Walk-through of a nanobody design run against a DUF2019 domain protein

The target is a DUF2019 domain-containing protein from the bacterium Aurantimonas sp. CSK15Z-1; the sequence shown may be only one domain of it. The binder is a nanobody, a single antibody domain that usually contacts its target through three loops, CDR1, CDR2 and CDR3. Both chains are numbered sequentially as shown, not by an antibody scheme.

Target sequence: MTTQPLISLTLQELVAEFVEVSLQQERAERLLEQSKINRAVRRRFEIRDELKCRDGDQRRMLRDLYDHPSSQVQLNAASSTLFHFPEEARQKIEYLSRWEVGLVALEARTLLSALDKRGWVPT

Starting nanobody: QVQLVESGGGLVQAGGSLRLSCAASGSDSSIDDMGWYRQAPGKQRELVAAINSDDIPQYADSVKGRFTLSRDNAKNTVYLQMNSLKPEDTAVYYCNVFGLLPYWGQGTQVTVSS

The two are predicted to dock like this:
């Protein structure tokens, strides 16, 4: 996890940090270290929000991560780009919910449940 | 951001009861779905009970008739009343709040001795 303020990072650095914290989340989930999981998720939200604030809403850059080797990175990228690519992102999340195991699959199923409920719309 | 405060776990004998609570707070306090998941050692985390924004509860088959989920929307709090507890209910119970993004609590241990 970088110690630099997120506003000072380039777009490529923000995407790299997104991947790094997603991998930290993945490791913490395998070890069932809930406080570390929550810390990684909060940091990922900060990165997502910084990308959203960049000119043109740069969260769309995370689409390139849909084929990343880590299923946690794939899920995090898809969930962060539902506004931009609603069909493609949903298809990725559905794949993970069906074919993955552990917390990634549970998180994917929880997200699909939220998408299908009244009132929740990605922004 | 959402903050979760869990309570109510502990040690109880089989046939006993416990009541878990999860209070959600934060700048995004309009909470649509809240629920409880559990994870026993060596097993996958599984849904126990969840309640949607229309106050319609859903339960895992293994807990139907024994567990009751209720929601206090004024306090953004869900309660899980667990009756007729069995040793197989032993697990860490996690509160989950789904708003903009899923959040998990730190978990609370429930141990049911035979």
């Amino acid at each position: 996890m970088t110690t630099q303020p997120l506003i000072s990072l380039t777009l490529q650095e923000l995407v790299a940090e997104f991947v790094e914290v997603s991998l930290q989340q993945e490791r913490a989930e395998r070890l069932l270290e809930q406080s570390k999981i929550n810390r990684a998720v909060r940091r990922r939200f900060e990165i997502r929000d910084e990308l959203k604030c960049r000119d043109g809403d740069q969260r769309r850059m995370l689409r390139d991560l849909y084929d990343h080797p880590s299923s946690q990175v794939q899920l995090n990228a898809a969930s962060s780009t539902l506004f931009h690519f609603p069909e493609e992102a949903r298809q990725k999340i559905e794949y993970l919910s069906r074919w993955e195991v552990g917390l990634v699959a549970l998180e994917a199923r929880t997200l699909l449940s939220a998408l299908d409920k009244r009132g929740w719309v990605p922004t | 951001q959402v903050q979760l405060v869990e309570s109510g776990g502990g040690l109880v004998q089989a046939g006993g009861s416990l009541r878990l609570s999860c209070a959600a707070s934060g700048s995004d306090s309009s909470i649509d779905d809240m629920g409880w998941y559990r994870q026993a050692p060596g097993k996958q985390r599984e849904l126990v009970a969840a309640i949607n924004s229309d106050d319609i509860p859903q339960y895992a088959d293994s807990v139907k008739g024994r567990f009751t989920l209720s929601r206090d929307n004024a306090k953004n709090t869900v309660y899980l009343q667990m009756n007729s507890l069995k040793p197989e209910d032993t697990a860490v119970y996690y509160c989950n709040v789904f708003g903009l993004l899923p959040y998990w609590g730190q978990g609370t241990q429930v141990t049911v001795s035979s």

The site considered here is mostly helical. Its apolar side chains include V41, F45, L103, L106, L111 and A114, with W120 in a nearby loop. Around them lie basic residues, among them R42, R44, R48 and K117, and the acidic E107. A binder therefore meets greasy surface and positive charge side by side.

Structures and outcomes alike come from computation; nobody has measured whether any of these designs binds. For the starting nanobody, the model gave no dependable placement on the target. Each design below altered the parent, meaning the best design so far, and replaced it only if it ranked better.

1. The first design combined two CDR3 changes, L101->D and Y103->L. With no reliable pose for the parent, the old contacts of these residues were unknown. Together the changes were predicted to be neutral, and the parent stayed. The new pose was no more dependable, so the contacts offer no explanation.

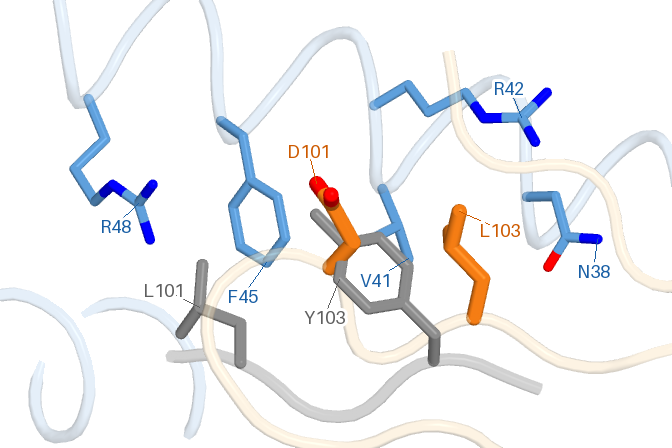
Close-up of Y103->L and L101->D near target residues N38, V41, R42, F45 and R48, with the old side chains gray, the new ones orange and the target blue. Dashes in these pictures mark polar contacts in a single prediction; the discussion ignores those that don't recur across predictions.

2. The next design joined Q58->R in CDR2 to L101->V in CDR3. Again, the parent's contacts at both positions could not be read. The pair was predicted to be deleterious, so the parent was kept. No trustworthy contacts emerged; one possibility is that another positive charge, at R58, suits a target surface already rich in arginine poorly.

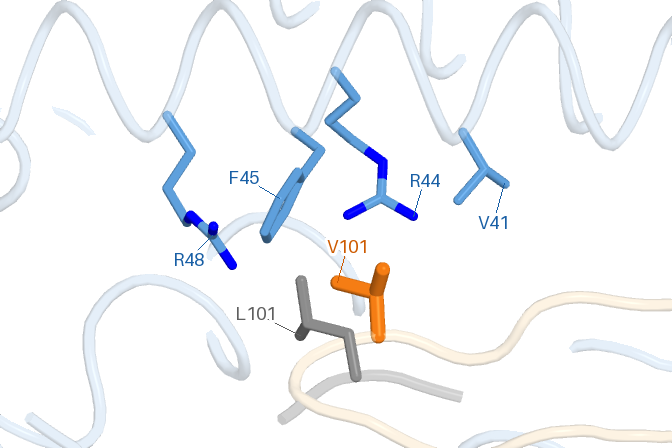
Close-up of L101->V near target residues V41, R44, F45 and R48.

3. Here S53->N in CDR2 was paired with Y103->E in CDR3, both from positions without a dependable pose. This design was expected to reduce affinity, and the parent remained in place. The new pose was equally uncertain, so the contacts cannot say which change mattered, or why.

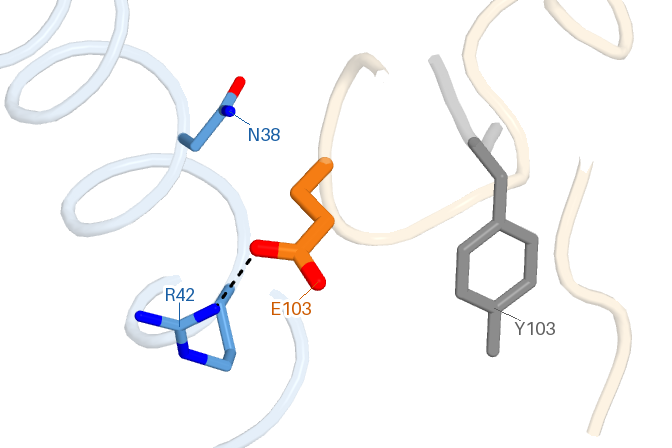
Close-up of Y103->E near target residues N38 and R42, with the old binder laid onto the new pose.

4. Two neighbors in CDR3 were enlarged: G99->I and Y103->W. What the old residues touched was still unknown. The combination was predicted to be tolerated, with no real gain or loss, and the parent did not change. Without a reliable pose, nothing more can be inferred.

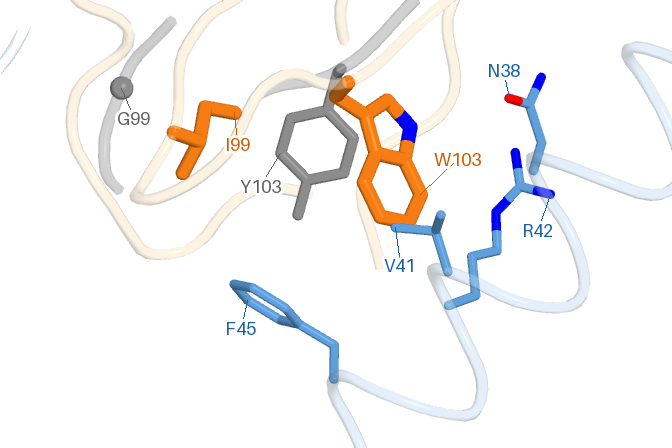
Close-up of Y103->W and G99->I near target residues N38, V41, R42 and F45.

5. This design changed I56->S in CDR2 and L101->F in CDR3, once more without known starting contacts. The modelled interface improved, and both changes were carried forward. F101 now lay against the target's E107 and T110, while S56 had no lasting contact. The larger aromatic side chain at 101 may have helped, but the two changes were not separated.

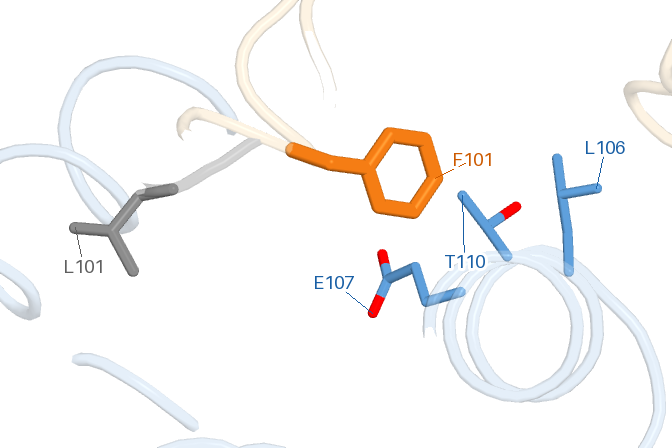
Close-up of L101->F near target residues L106, E107 and T110, with the old binder laid onto the new pose.

6. Four changes came together: D33->I in CDR1, Q58->D in CDR2, and L100->G and P102->L in CDR3. In the parent, D33 came close to the target's R118, and Q58 lay near S113, K117 and R118. L100 approached V41 and F45, and P102 rested against V41 and E107. The set was predicted to be beneficial and became the new parent. D58 formed salt bridges with K117 and R118, L102 nestled against E107 and T110, and G100 sat near R48 and W120, while I33 had no steady contact. Opposite charges at 58 may have contributed, though none of the four can be credited alone.

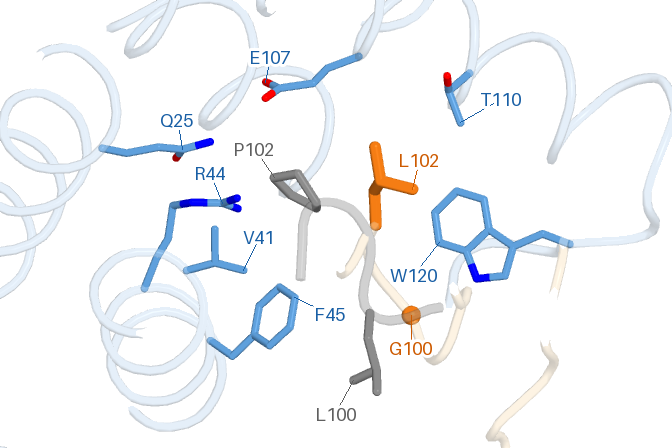
Close-up of P102->L and L100->G near target residues V41, R44, F45, E107, T110 and W120.

7. Another four-part design took N52->Q and S53->A in CDR2 with G100->F and Y103->S in CDR3. N52 had hydrogen-bonded to R118. S53 had bonded to K117 through both its backbone and its side chain, and leaned on R118. G100 sat near R48 and W120, and Y103 contacted N38 and R42, with a hydrogen bond to the latter. Overall the set was predicted to be neutral, and the parent held. A53 kept the backbone bond to K117, but Q52, F100 and S103 made only loose contacts. Elsewhere F98 gained T110 and R118 but lost L111 and W120, so gains and losses may have balanced.

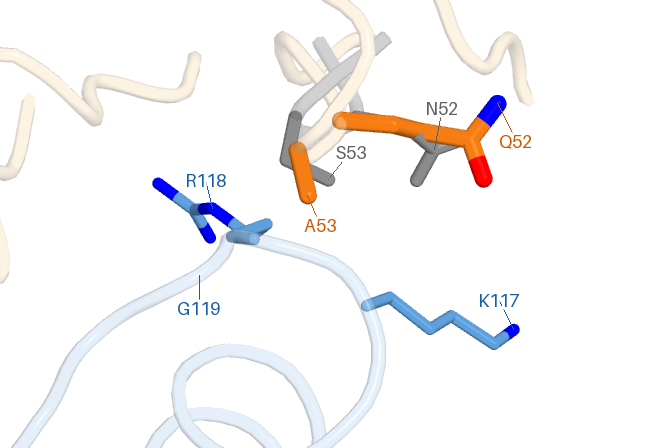
Close-up of S53->A and N52->Q near target residues K117, R118 and G119.

8. I51->V in CDR2 was combined with F98->W in CDR3. I51 had come close to R118, while F98 sat against L111, A114 and W120. The design was predicted to destabilize the complex severely, and the parent was retained. W98 kept the same three neighbors, but N52 lost its hydrogen bond to R118 and D58 its salt bridge with K117. Tryptophan's extra bulk may have been hard to accommodate, although I51->V cannot be excluded as the cause.

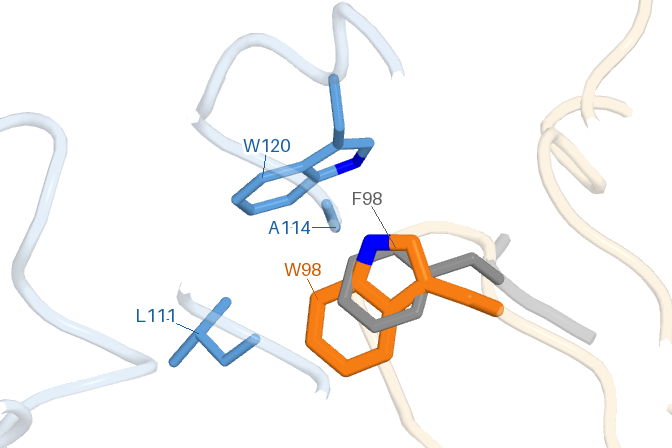
Close-up of F98->W near target residues L111, A114 and W120.

9. A single change, G99->N, was made in CDR3. G99 had no steady contact with the target. It was predicted to be advantageous, and N99 entered the parent. The new side chain touched nothing steadily either. Around it, I33 gained S113, F98 gained T110 and F101 gained V41, while N52 and Y103 lost hydrogen bonds to R118 and R42. The benefit looks indirect, and the contacts do not show how it arose.

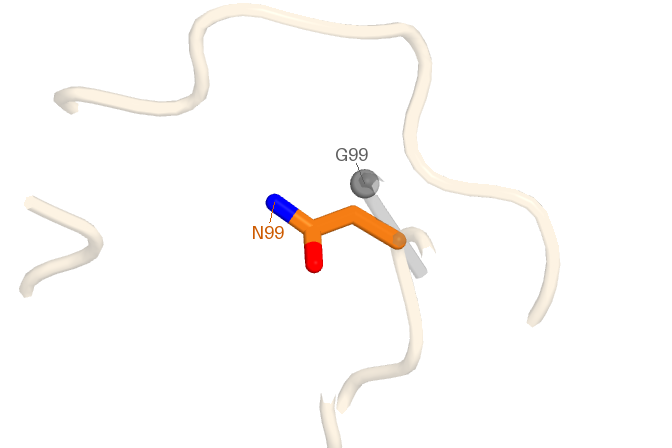
Close-up of G99->N, with no target residue close enough to be drawn.

10. Y103->A, alone, trimmed a CDR3 side chain that lay against N38 and V41. The change was predicted to be tolerated, leaving affinity about level, so the parent stood. A103 made no steady contact. I33 lost S113 and F98 lost T110, yet N52 regained a hydrogen bond to R118 and W104 reached L106. Those gains may have offset the loss of the large aromatic ring.

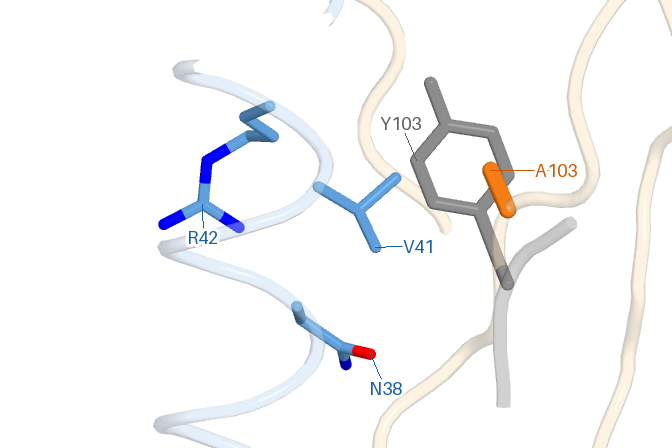
Close-up of Y103->A near target residues N38, V41 and R42.

11. Two CDR2 changes followed, N52->D and S56->A. N52 had rested against R118, and S56 had touched nothing steadily. The modelled interface deteriorated, and neither change was kept. D52 did form a salt bridge with R118, while A56 stayed free of the target and I33 lost S113. Opposite charge would ordinarily favor D52, so the contacts do not explain this result.

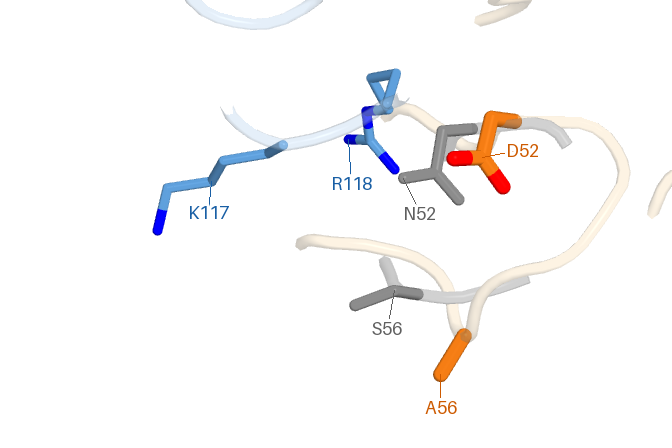
Close-up of N52->D and S56->A near target residues K117 and R118.

12. F98->S and Y103->H altered two aromatic positions in CDR3. F98 had been bedded among T110, L111, A114 and W120, and Y103 had contacted N38 and V41. The pair was predicted to be neutral, and the parent was unchanged. S98 made only loose contacts, and H103 moved against F45. I33 lost S113 and A114, but N52 bonded to R118 and S53 to K117; these polar gains may have made up for the lost apolar contact.

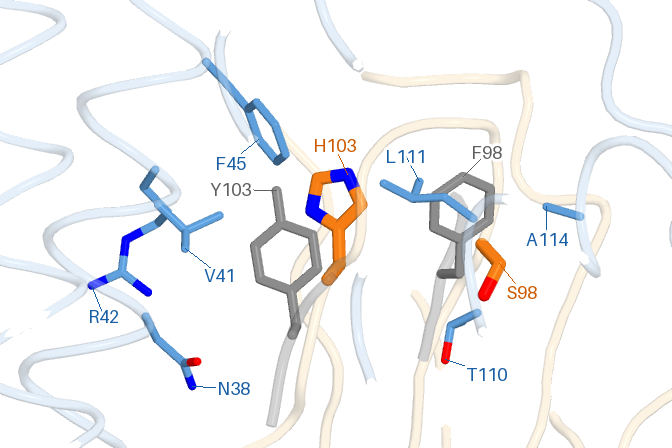
Close-up of F98->S and Y103->H near target residues N38, V41, F45, T110, L111 and A114.

13. S56->I, a lone CDR2 change, put back the residue found in the starting nanobody. S56 had no steady contact. The change was predicted to be deleterious, so S56 stayed in the parent. I56 made no steady contact either, but I33 lost S113, F98 lost T110, and W104 shifted from L103 to L106. The contacts record these shifts without explaining them.

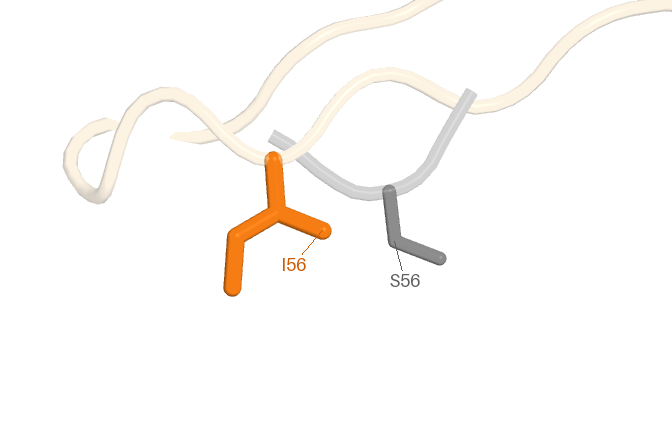
Close-up of S56->I, with no target residue close enough to be drawn.

14. G100->N, also on its own, added a polar side chain in CDR3 where glycine had only approached W120. It was expected to reduce affinity, and the parent kept its glycine. N100 hydrogen-bonded to W120, and its backbone bonded to R48. At the same time, I33 lost S113, F98 lost T110 and Y103 lost V41. The new polar contacts may not have repaid that lost packing.

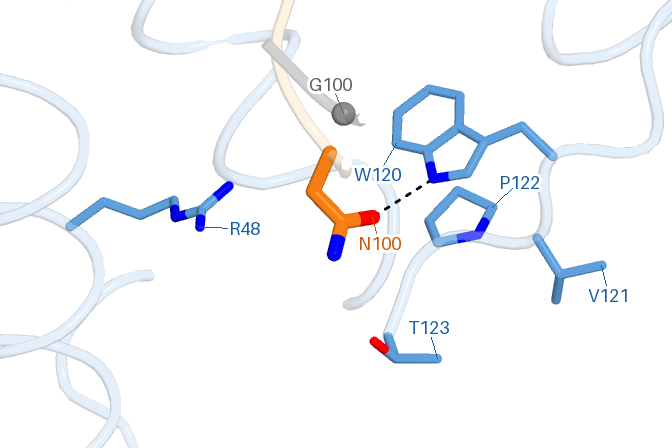
Close-up of G100->N near target residues R48, W120, V121, P122 and T123.

15. This design paired D32->L in CDR1 with D58->N in CDR2. D32 lay against W120, whereas D58, in this parent, no longer had a steady contact. Together they were predicted to stabilize the complex, and both passed into the parent. L32 now covered G119 as well as W120; N58 touched nothing steadily. Apolar leucine probably suits the tryptophan better than a charged aspartate, though the effect of D58->N was not isolated.

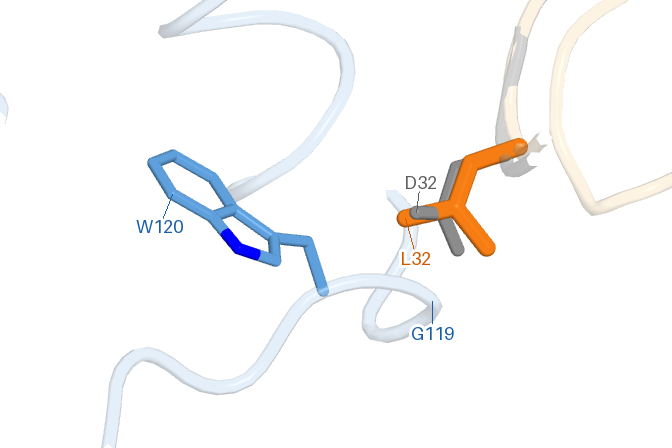
Close-up of D32->L near target residues G119 and W120.

16. I33->V in CDR1 was joined to F98->G in CDR3. I33 had rested on S113 and A114, and F98 on T110, L111, A114 and W120. The outcome was predicted to be highly damaging, and the parent was kept. V33 turned to R118, G98 touched nothing, and L32 lost both G119 and W120. Removing the whole side chain at 98 likely cost much apolar contact, but I33->V may share the blame.

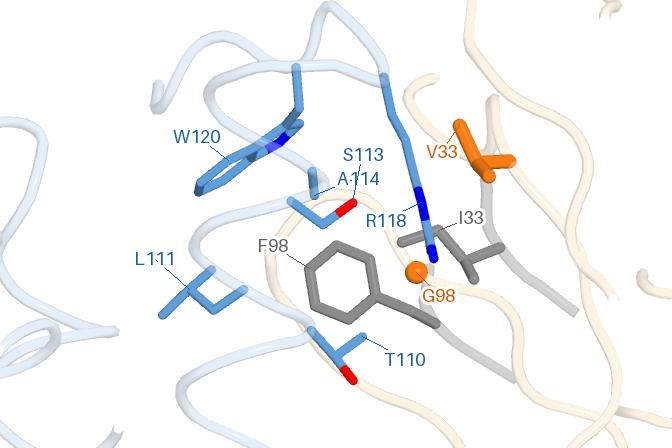
Close-up of F98->G and I33->V near target residues T110, L111, S113, A114, R118 and W120.

17. Four loop changes were combined: L32->D and I33->V in CDR1, D55->G and S56->I in CDR2. L32 had covered G119 and W120, and I33 had met S113 and A114; D55 and S56 had no steady contacts. The set was predicted to destabilize the complex strongly, and the parent survived. The model no longer gave a dependable placement. Putting a charge back where leucine met W120 may have contributed, but the four effects cannot be separated.

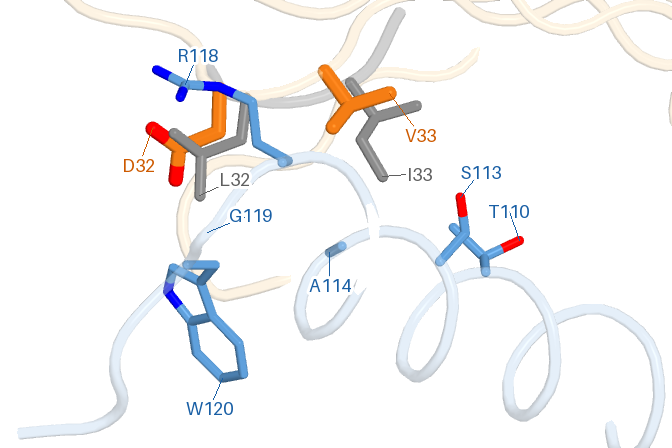
Close-up of I33->V and L32->D near target residues T110, S113, A114, R118, G119 and W120.

18. L32->D in CDR1 returned, now with S53->P in CDR2 and F101->W and Y103->E in CDR3. L32 had contacted G119 and W120; S53 had been near K117 and G119; F101 had sat among V41, R44, F45 and R48; Y103 had met N38 and V41. A large drop in affinity was expected, and the parent was not replaced. D32 and E103 formed salt bridges with R118 and R42, P53 met R118, and W101 kept only V41 and F45. Y37 also lost its hydrogen bond to T110. The added charge pairs apparently did not compensate for the lost contacts.

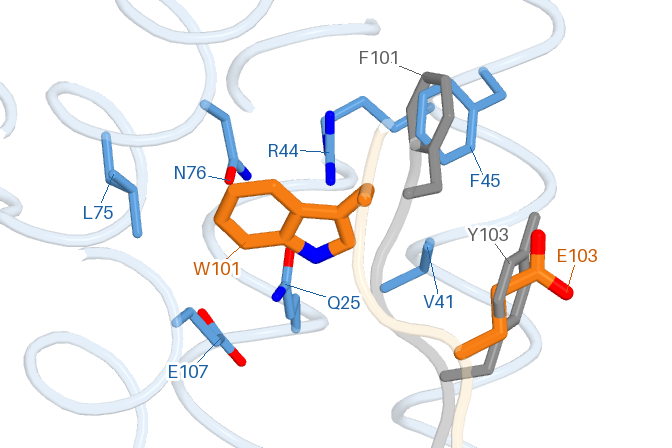
Close-up of F101->W and Y103->E near target residues V41, R44, F45, L75, N76 and E107.

19. G100->A and L102->R changed two CDR3 positions. G100 had come near W120, and L102 had rested against E107 and T110. The pair was predicted to be severely deleterious, and the parent stood. No dependable pose remained. Arginine is opposite in charge to E107, so charge alone does not explain the loss; its longer, charged side chain may simply not fit where leucine sat.

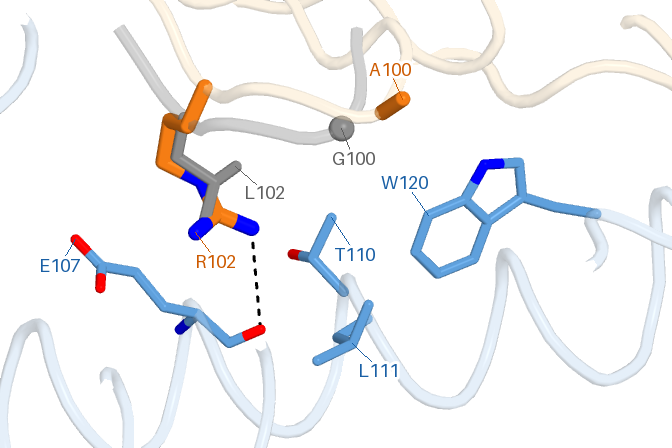
Close-up of L102->R and G100->A near target residues E107, T110, L111 and W120.

That was the last trial. The overall best is the parent established by design 15, carrying D32->L, D33->I, I56->S, Q58->N, G99->N, L100->G, L101->F and P102->L relative to the start. It ranked far better than the starting nanobody, and its modelled interface is one the prediction places with confidence.

Final nanobody: QVQLVESGGGLVQAGGSLRLSCAASGSDSSILIMGWYRQAPGKQRELVAAINSDDSPNYADSVKGRFTLSRDNAKNTVYLQMNSLKPEDTAVYYCNVFNGFLYWGQGTQVTVSS

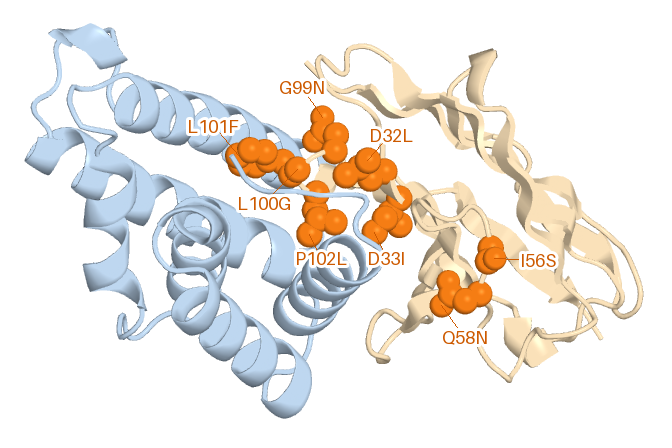
The whole final complex, with the target pale blue, the binder pale orange and the side chains that differ from the start shown as orange spheres.

What this target wants from a binder

The predictions favor an apolar core built from CDR1 and CDR3. Leucine at 32 covers G119 and W120, and isoleucine at 33 meets S113 and A114. Phenylalanine at 98 sits among T110, L111, A114 and W120; phenylalanine at 101 reaches V41, R44, F45 and R48; and leucine at 102 contacts E107 and T110. Most of this evidence comes from combined changes. Position 98 is also not absolute, since serine there was tolerated alongside Y103->H in an earlier parent.

Polar residues frame that core. In the final model, D54 forms a salt bridge with K117, N52 hydrogen-bonds to S113, and the framework residues R45 and Y37 bond to Q34 and T110.

Some positions matter without touching the target. Asparagine at 99 helped on its own, and serine at 56 was preferred to isoleucine in a direct test. Glycine at 100 was preferred to asparagine, also in a direct test. Position 103 is more forgiving: alanine alone was neutral, as were several combinations altering it, but both designs with glutamate there fared worse.

The predictions advise against placing charge at 32 or 102, and against trading apolar contact for a new salt bridge. D52, D32 and E103 each paired with an arginine, yet every design carrying those pairs ranked below its parent. Arginine at 58 is also best avoided, though it was tried only alongside another change.